Interviewer: The target is a RinA family phage transcriptional regulator from Facklam­ia hominis, with this sequence: MTVKLRSGTYKYIESILRSYHDYEQYIYLREQELLNPHKDCDTNVGGGRGNAISDPTRIKASRLVEDRKVQVLKAEKQAVEKALASVDDVSKEIIVLWYLKKPRLVTWDGVANKVHLSRSQCIRRRDNFISLIADELGLK

The starting design is an 80-residue minibinder: HPLSGAERAAQEAADRENRRLVRADNAVDDIIDALEIRLAAVPDPNSAEARRIRRQLFVHKRERFELPLEMHAFLVSIQQ

Here is the predicted structure of the unmutated complex.
Amino acid sequence: MTVKLRSGTYKYIESILRSYHDYEQYIYLREQELLNPHKDCDTNVGGGRGNAISDPTRIKASRLVEDRKVQVLKAEKQAVEKALASVDDVSKEIIVLWYLKKPRLVTWDGVANKVHLSRSQCIRRRDNFISLIADELGLK
Amino acid sequence: HPLSGAERAAQEAADRENRRLVRADNAVDDIIDALEIRLAAVPDPNSAEARRIRRQLFVHKRERFELPLEMHAFLVSIQQ
């Protein structure tokens, strides 16, 4: 049986790669939101209490959901980093040129010229890299 | 085995949702790329124009980060 990623999985991993440099900042921002979920109305100090009705069970459930989202973002970041650490320098260069440099101003022919491989060799290395991330995330 | 009618309907709905997420991701990525090009062309990085573009980038980059979360949840939901 031929192993092949779902098209949606492939596109999802491309989305991760295009936004990789922003992951640390975004994870930080979401973690701050978890730590201070009621920053403006936590204690009714300034009369901001209004009709806010707090349900401890719903607040806990909301924080658990947001915590899982943070864990997904961390897993995505870590999967990219593990894959980068596991491939050779040529594959790293291909990923940097195609996904990580913003804006992308190269074609596949341009990538191939820079790393001294054929276009198809570069694309195959990109596809293999994406498969490593899919495997790490447990996705098909 | 061929898909049952219910299975076919579920697969078609999943394909539509996948296409929606992919289109949304591509659209926001295009906006971000255009803004990054514009920002790089601003002569004064401390100008009001540069600050406005950076605010727009922040909004769209935050939107983009919701898409990988939605895509992950979607892919997990269709993977048995």

Where does it sit on the target?

Designer: Its two helices cover a mostly helical site that mixes the target's Y12, Y23, Y26, V72 and L73 with charged residues such as K11, R18 and D22. The structures and binding effects may be plausible, but all are computed, not measured.

Interviewer: Tell me if making N18D, D29E and H72N together compromises binding.

Designer: No, predicted binding strengthens, and this variant becomes the current lead. On the binder's first helix, D18 gains a salt bridge to target R6, while E29 keeps the one to target R18. On the second, N72 lies against target Y12 and V72 as histidine did, adding a hydrogen bond to Y12. The new polar contacts may help, but no single change can take the credit.

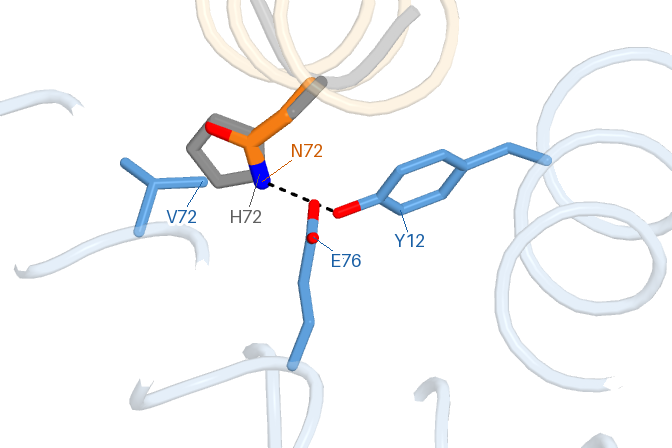
H72N is shown with target Y12, V72 and E76, the old side chain in gray, the new one in orange and the target residues in blue. The close-ups each come from a single predicted structure, whose polar contacts are dashed; the text follows the consensus of the predictions, so the two can differ.

Interviewer: If you tried E29Y, what would you anticipate?

Designer: Essentially no change in predicted binding, so E29 stays. Tyrosine still rests against target R18 but cannot form the salt bridge. A new hydrogen bond from binder N26 to that arginine may partly compensate.

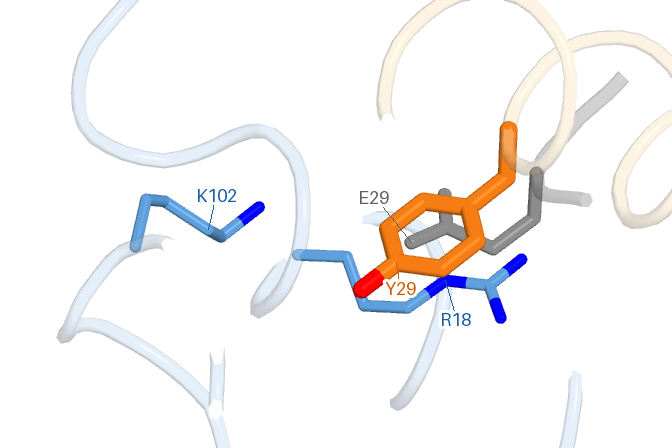
E29Y is shown with target R18 and K102.

Interviewer: How would D15W, R62W and N72Q change engagement with the target?

Designer: They weaken it greatly in the prediction. In the current lead, binder D15 and R62 only graze the target, while N72 hydrogen-bonds to target Y12. The variant cannot be placed reliably on the target, so there are no new contacts to explain the decline or single out a cause.

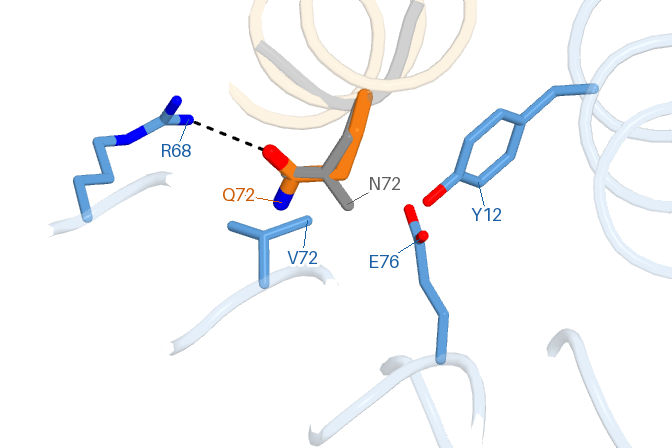
N72Q is shown with target Y12, R68, V72 and E76.

Interviewer: Would I regret ordering F58M, F65H and N72L together?

Designer: Probably, as predicted binding gets far worse. On the second helix, F65 spans target S19, D22, Y23, Y26 and L73, whereas the smaller, more polar histidine keeps only the tyrosines. Binder L72 still packs but cannot hydrogen-bond to target Y12, and M58 gives up a marginal contact. The losses at 65 and 72 look the likelier causes, though this variant cannot separate them.

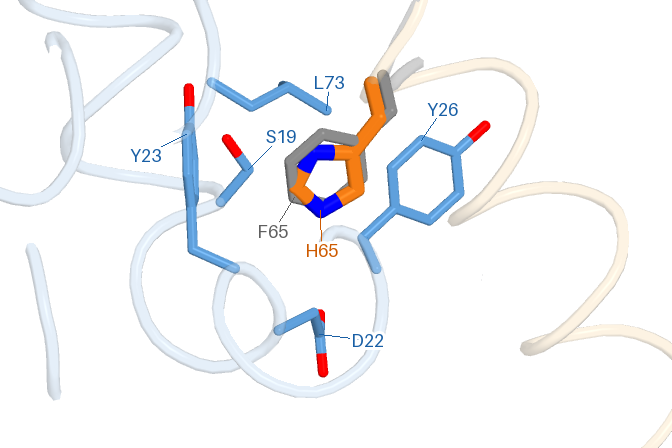
F65H is shown with target S19, D22, Y23, Y26 and L73.

Interviewer: After R62L, F65L and V76L, how well does it bind?

Designer: Less well than the current lead, the prediction suggests. Binder L62 and L76 turn glancing contacts into packing against target Y26 and L139, respectively. L65 keeps most of phenylalanine's neighbors but loses target L73. The broad aromatic ring may matter more than the added packing, although these changes are not isolated.

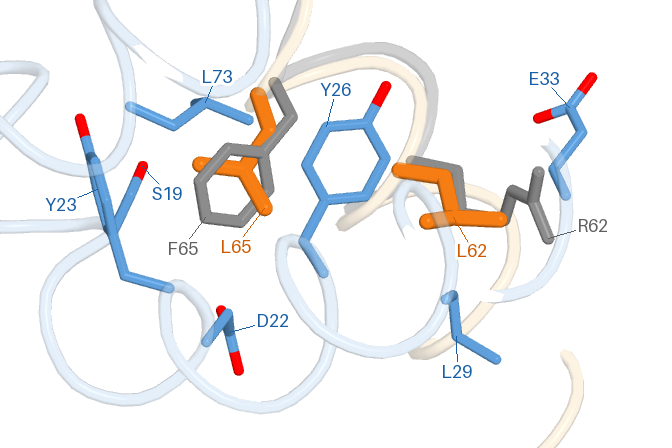
F65L and R62L are shown with target residues including Y23, Y26 and L73.

Interviewer: Tell me if N72R alone compromises binding.

Designer: Yes, predicted binding suffers. Arginine stays against target Y12 but loses the hydrogen bond and the contact with target V72, while binder L69 loses target L73. A long, charged side chain seems to fit here less well than a compact amide.

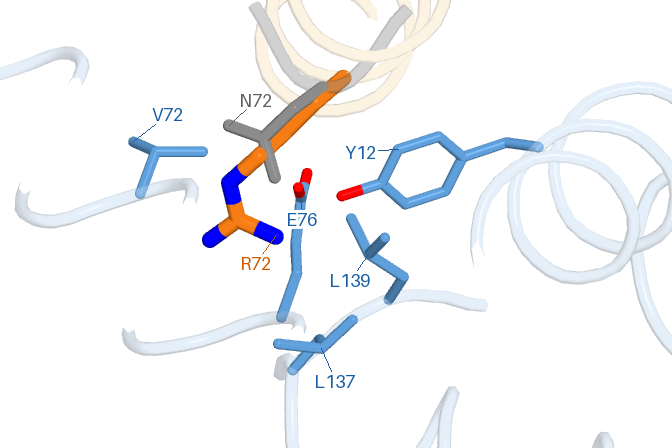
N72R is shown with target Y12, V72, E76, L137 and L139.

Interviewer: What would you anticipate from D18L?

Designer: A decline in predicted binding. Leucine settles against target G8, but the salt bridge to target R6 disappears. That suggests this first-helix position benefits more from pairing charges than from nonpolar contact.

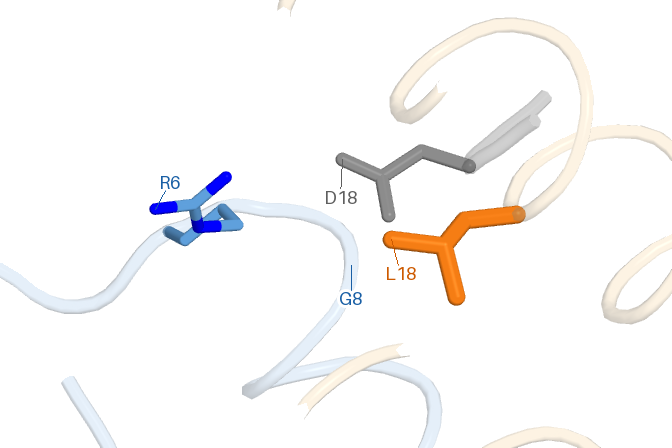
D18L is shown with target R6 and G8.

Interviewer: How would E29A affect engagement?

Designer: It leaves predicted engagement about the same, and the current lead stands. Alanine gives up both the packing and the salt bridge with target R18. As with tyrosine, that bridge appears dispensable, perhaps because water competes well for these charged groups.

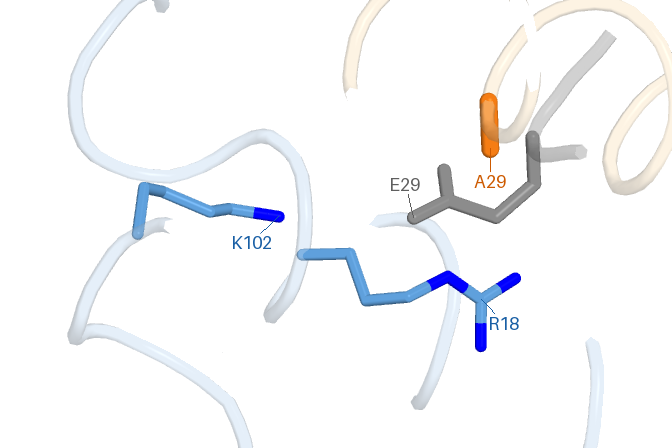
E29A is shown with target R18 and K102.

Interviewer: Is D25L something I'd regret ordering?

Designer: No, it improves predicted binding and joins the current lead. On the first helix, aspartate hydrogen-bonds to target S15 and pairs with target R18. Leucine trades those contacts for packing against target K11 and S15. Lysine's long carbon stem can suit a nonpolar neighbor, and leucine may also avoid the cost of stripping water from a charge.

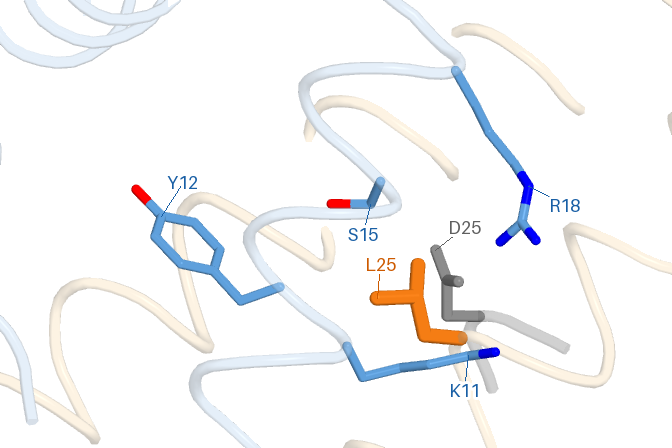
D25L is shown with target K11, Y12, S15 and R18.

Interviewer: After I37L, how well does it bind?

Designer: About as well as before, by the prediction, so I37 stays. Both side chains rest on P103 in a target loop, which seems indifferent to how a nonpolar partner of this size branches.

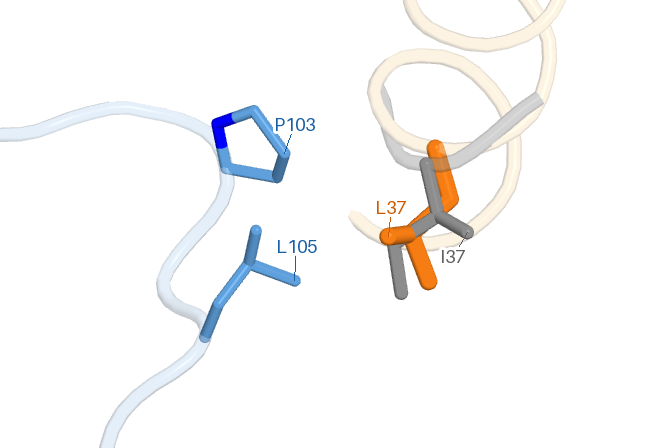
I37L is shown with target P103 and L105.

Interviewer: Does D15N compromise binding?

Designer: No, predicted binding is intact, though the change is not kept. In the current lead, D15 forms a salt bridge with target R6, and asparagine substitutes a hydrogen bond. A neutral partner may suffice because binder D18 still supplies a negative charge.

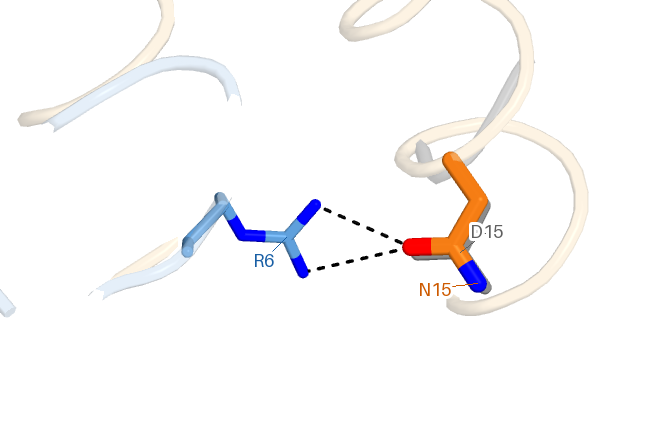
D15N is shown with target R6.

Interviewer: If you tried D18H, what would you expect?

Designer: Weaker predicted binding. Aspartate packs and forms a salt bridge with target R6, and also hydrogen-bonds to the backbone of target G8. Histidine merely brushes G8, and binder D15 loses its own bridge to R6. Together with the leucine result, this points to a preference for a small, negative side chain.

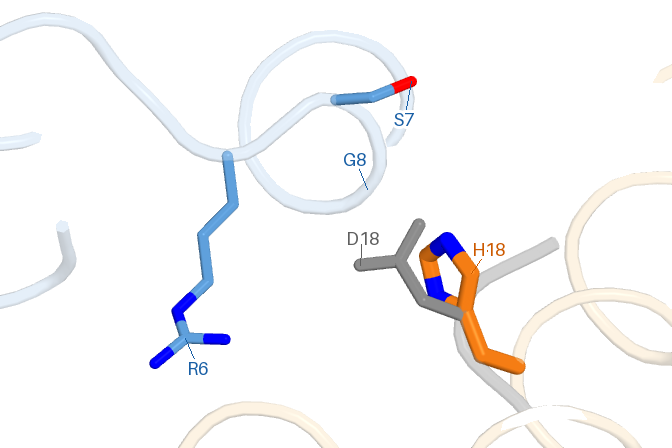
D18H is shown with target R6, S7 and G8.

Interviewer: How would D18V, F65Q and M71I change engagement?

Designer: They weaken predicted engagement sharply. Valine loses the polar links to target R6 and G8, glutamine retains only target Y26 from phenylalanine's broad patch, and isoleucine keeps target Y12 but loses methionine's contact with G8. This fits the earlier declines involving binder positions 18 and 65, without showing each change's share.

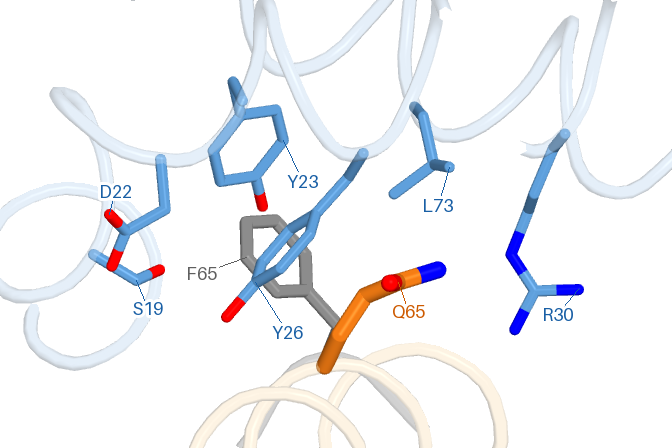
F65Q is shown with target S19, D22, Y23, Y26, R30 and L73.

Interviewer: Would I regret ordering F58M by itself?

Designer: Not really, since predicted binding hardly moves. F58 stays, but it only skims target L29, and methionine makes no lasting contact. This suggests the earlier decline with F58M owed more to the accompanying F65H and N72L.

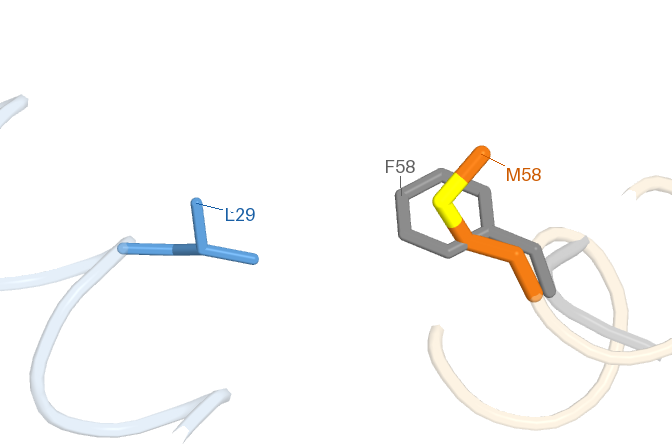
F58M is shown with target L29.

Interviewer: After L69N, how well does it bind?

Designer: It is expected to bind less well. From the second helix, leucine nestles against target K69, V72 and L73, while asparagine scarcely reaches them. A polar amide is probably a poor match for that largely hydrocarbon surface.

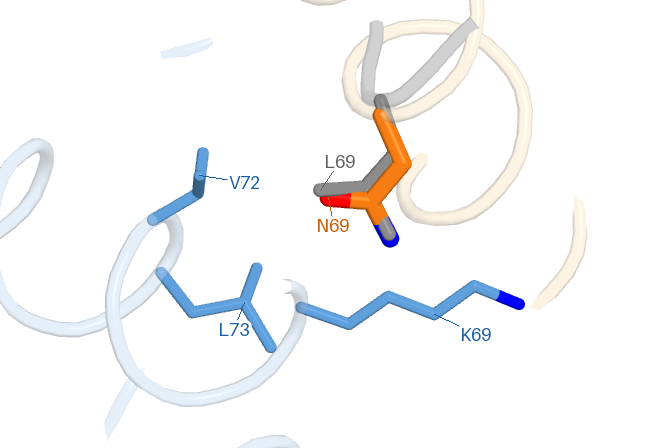
L69N is shown with target K69, V72 and L73.

Interviewer: Tell me if E36D compromises binding.

Designer: No, predicted binding holds level, and E36 stays. Shortening this first-helix acid shifts its contact from target K102 to neighboring P103, and neither arrangement appears to have an advantage.

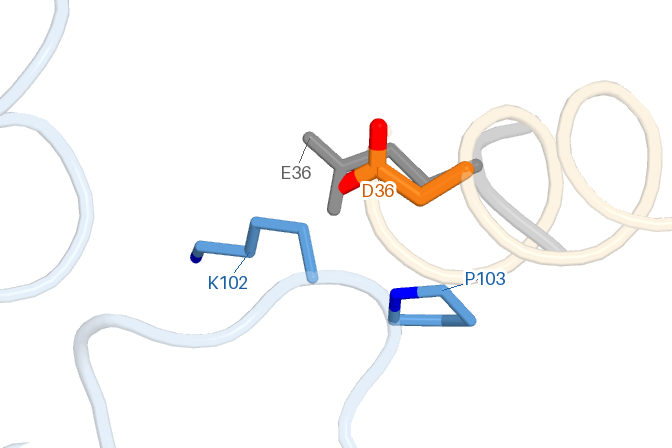
E36D is shown with target K102 and P103.

Interviewer: What outcome would you anticipate for F58A?

Designer: Essentially unchanged predicted binding, so the current lead stands. Removing the ring costs only a faint contact with target L29. Like methionine, alanine suggests that this position contributes little to the interface.

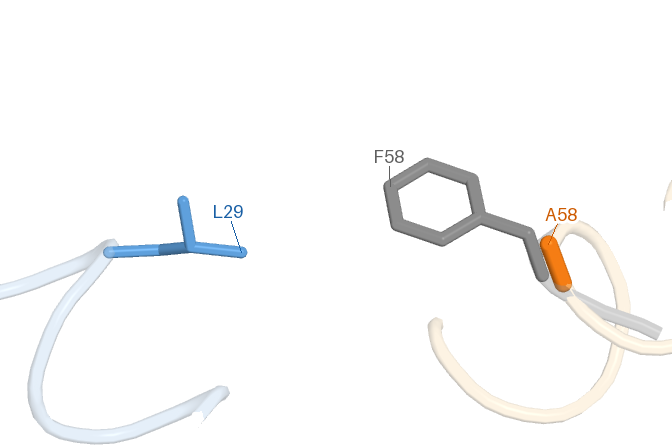
F58A is shown with target L29.

Interviewer: How would R62E alter engagement?

Designer: Predicted engagement stays about the same, and R62 is retained. Arginine lies against target Y26 but also near the positive target R30. Glutamate removes that like-charge pairing while giving up most of the tyrosine contact, so the effects may cancel.

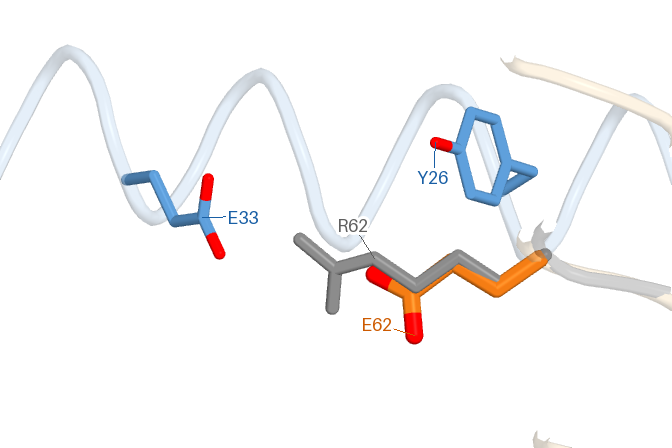
R62E is shown with target Y26 and E33.

Interviewer: Is P68I a change I'd regret ordering?

Designer: No, it improves predicted binding and is carried forward. Proline touches only target Y12, whereas isoleucine also reaches target S15 and I16. Binder E29 gains contacts with target S15, and binder R64 with target S19. Fuller nonpolar packing probably helps, and replacing proline, which lacks a backbone hydrogen-bond donor, may also steady the second helix.

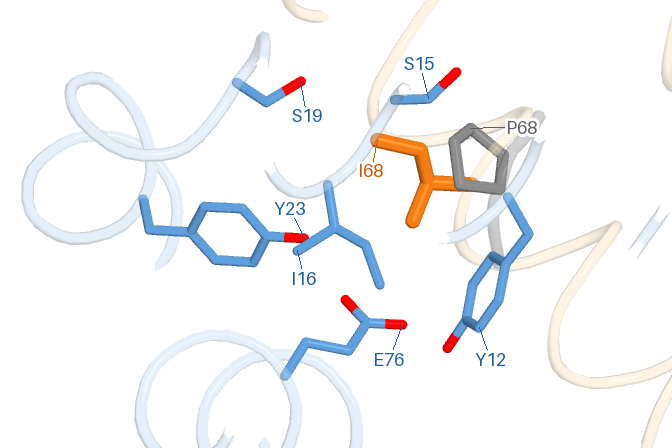
P68I is shown with target Y12, S15, I16, S19, Y23 and E76.

Interviewer: Which design comes out best overall?

Designer: The one carrying N18D, D25L, D29E, P68I and H72N, which is predicted to bind far better than the starting design: HPLSGAERAAQEAADREDRRLVRALNAVEDIIDALEIRLAAVPDPNSAEARRIRRQLFVHKRERFELILEMNAFLVSIQQ

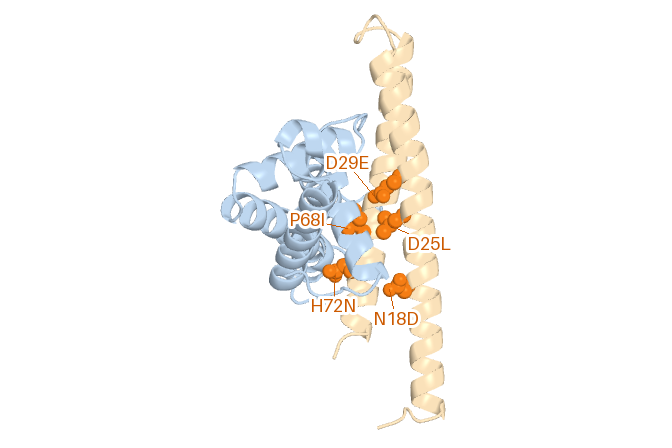
The whole final complex is shown with the target in pale blue, the binder in pale orange and side chains that differ from the start as orange spheres.

Interviewer: So what does this target want from a binder?

Designer: The predictions favor nonpolar packing along the target's helices: binder L25 against K11 and S15, binder I68 against Y12, S15 and I16, and binder L69 against K69, V72 and L73. They also favor keeping binder F65 across target Y23, Y26 and L73, although its replacements all come with other changes.

Among polar contacts, they favor aspartate at binder position 18, meeting target R6 and the G8 backbone, and a compact asparagine at 72, hydrogen-bonding to target Y12. Not every salt bridge matters equally, since those from binder positions 15 and 29 can go with little predicted cost. Binder positions 36, 37, 58 and 62 also tolerate the single changes tried.

The predictions argue against losing the acid at 18, putting a long, charged residue at 72, making 69 polar or leaving proline at 68, and, less certainly, against a smaller or more polar side chain at 65.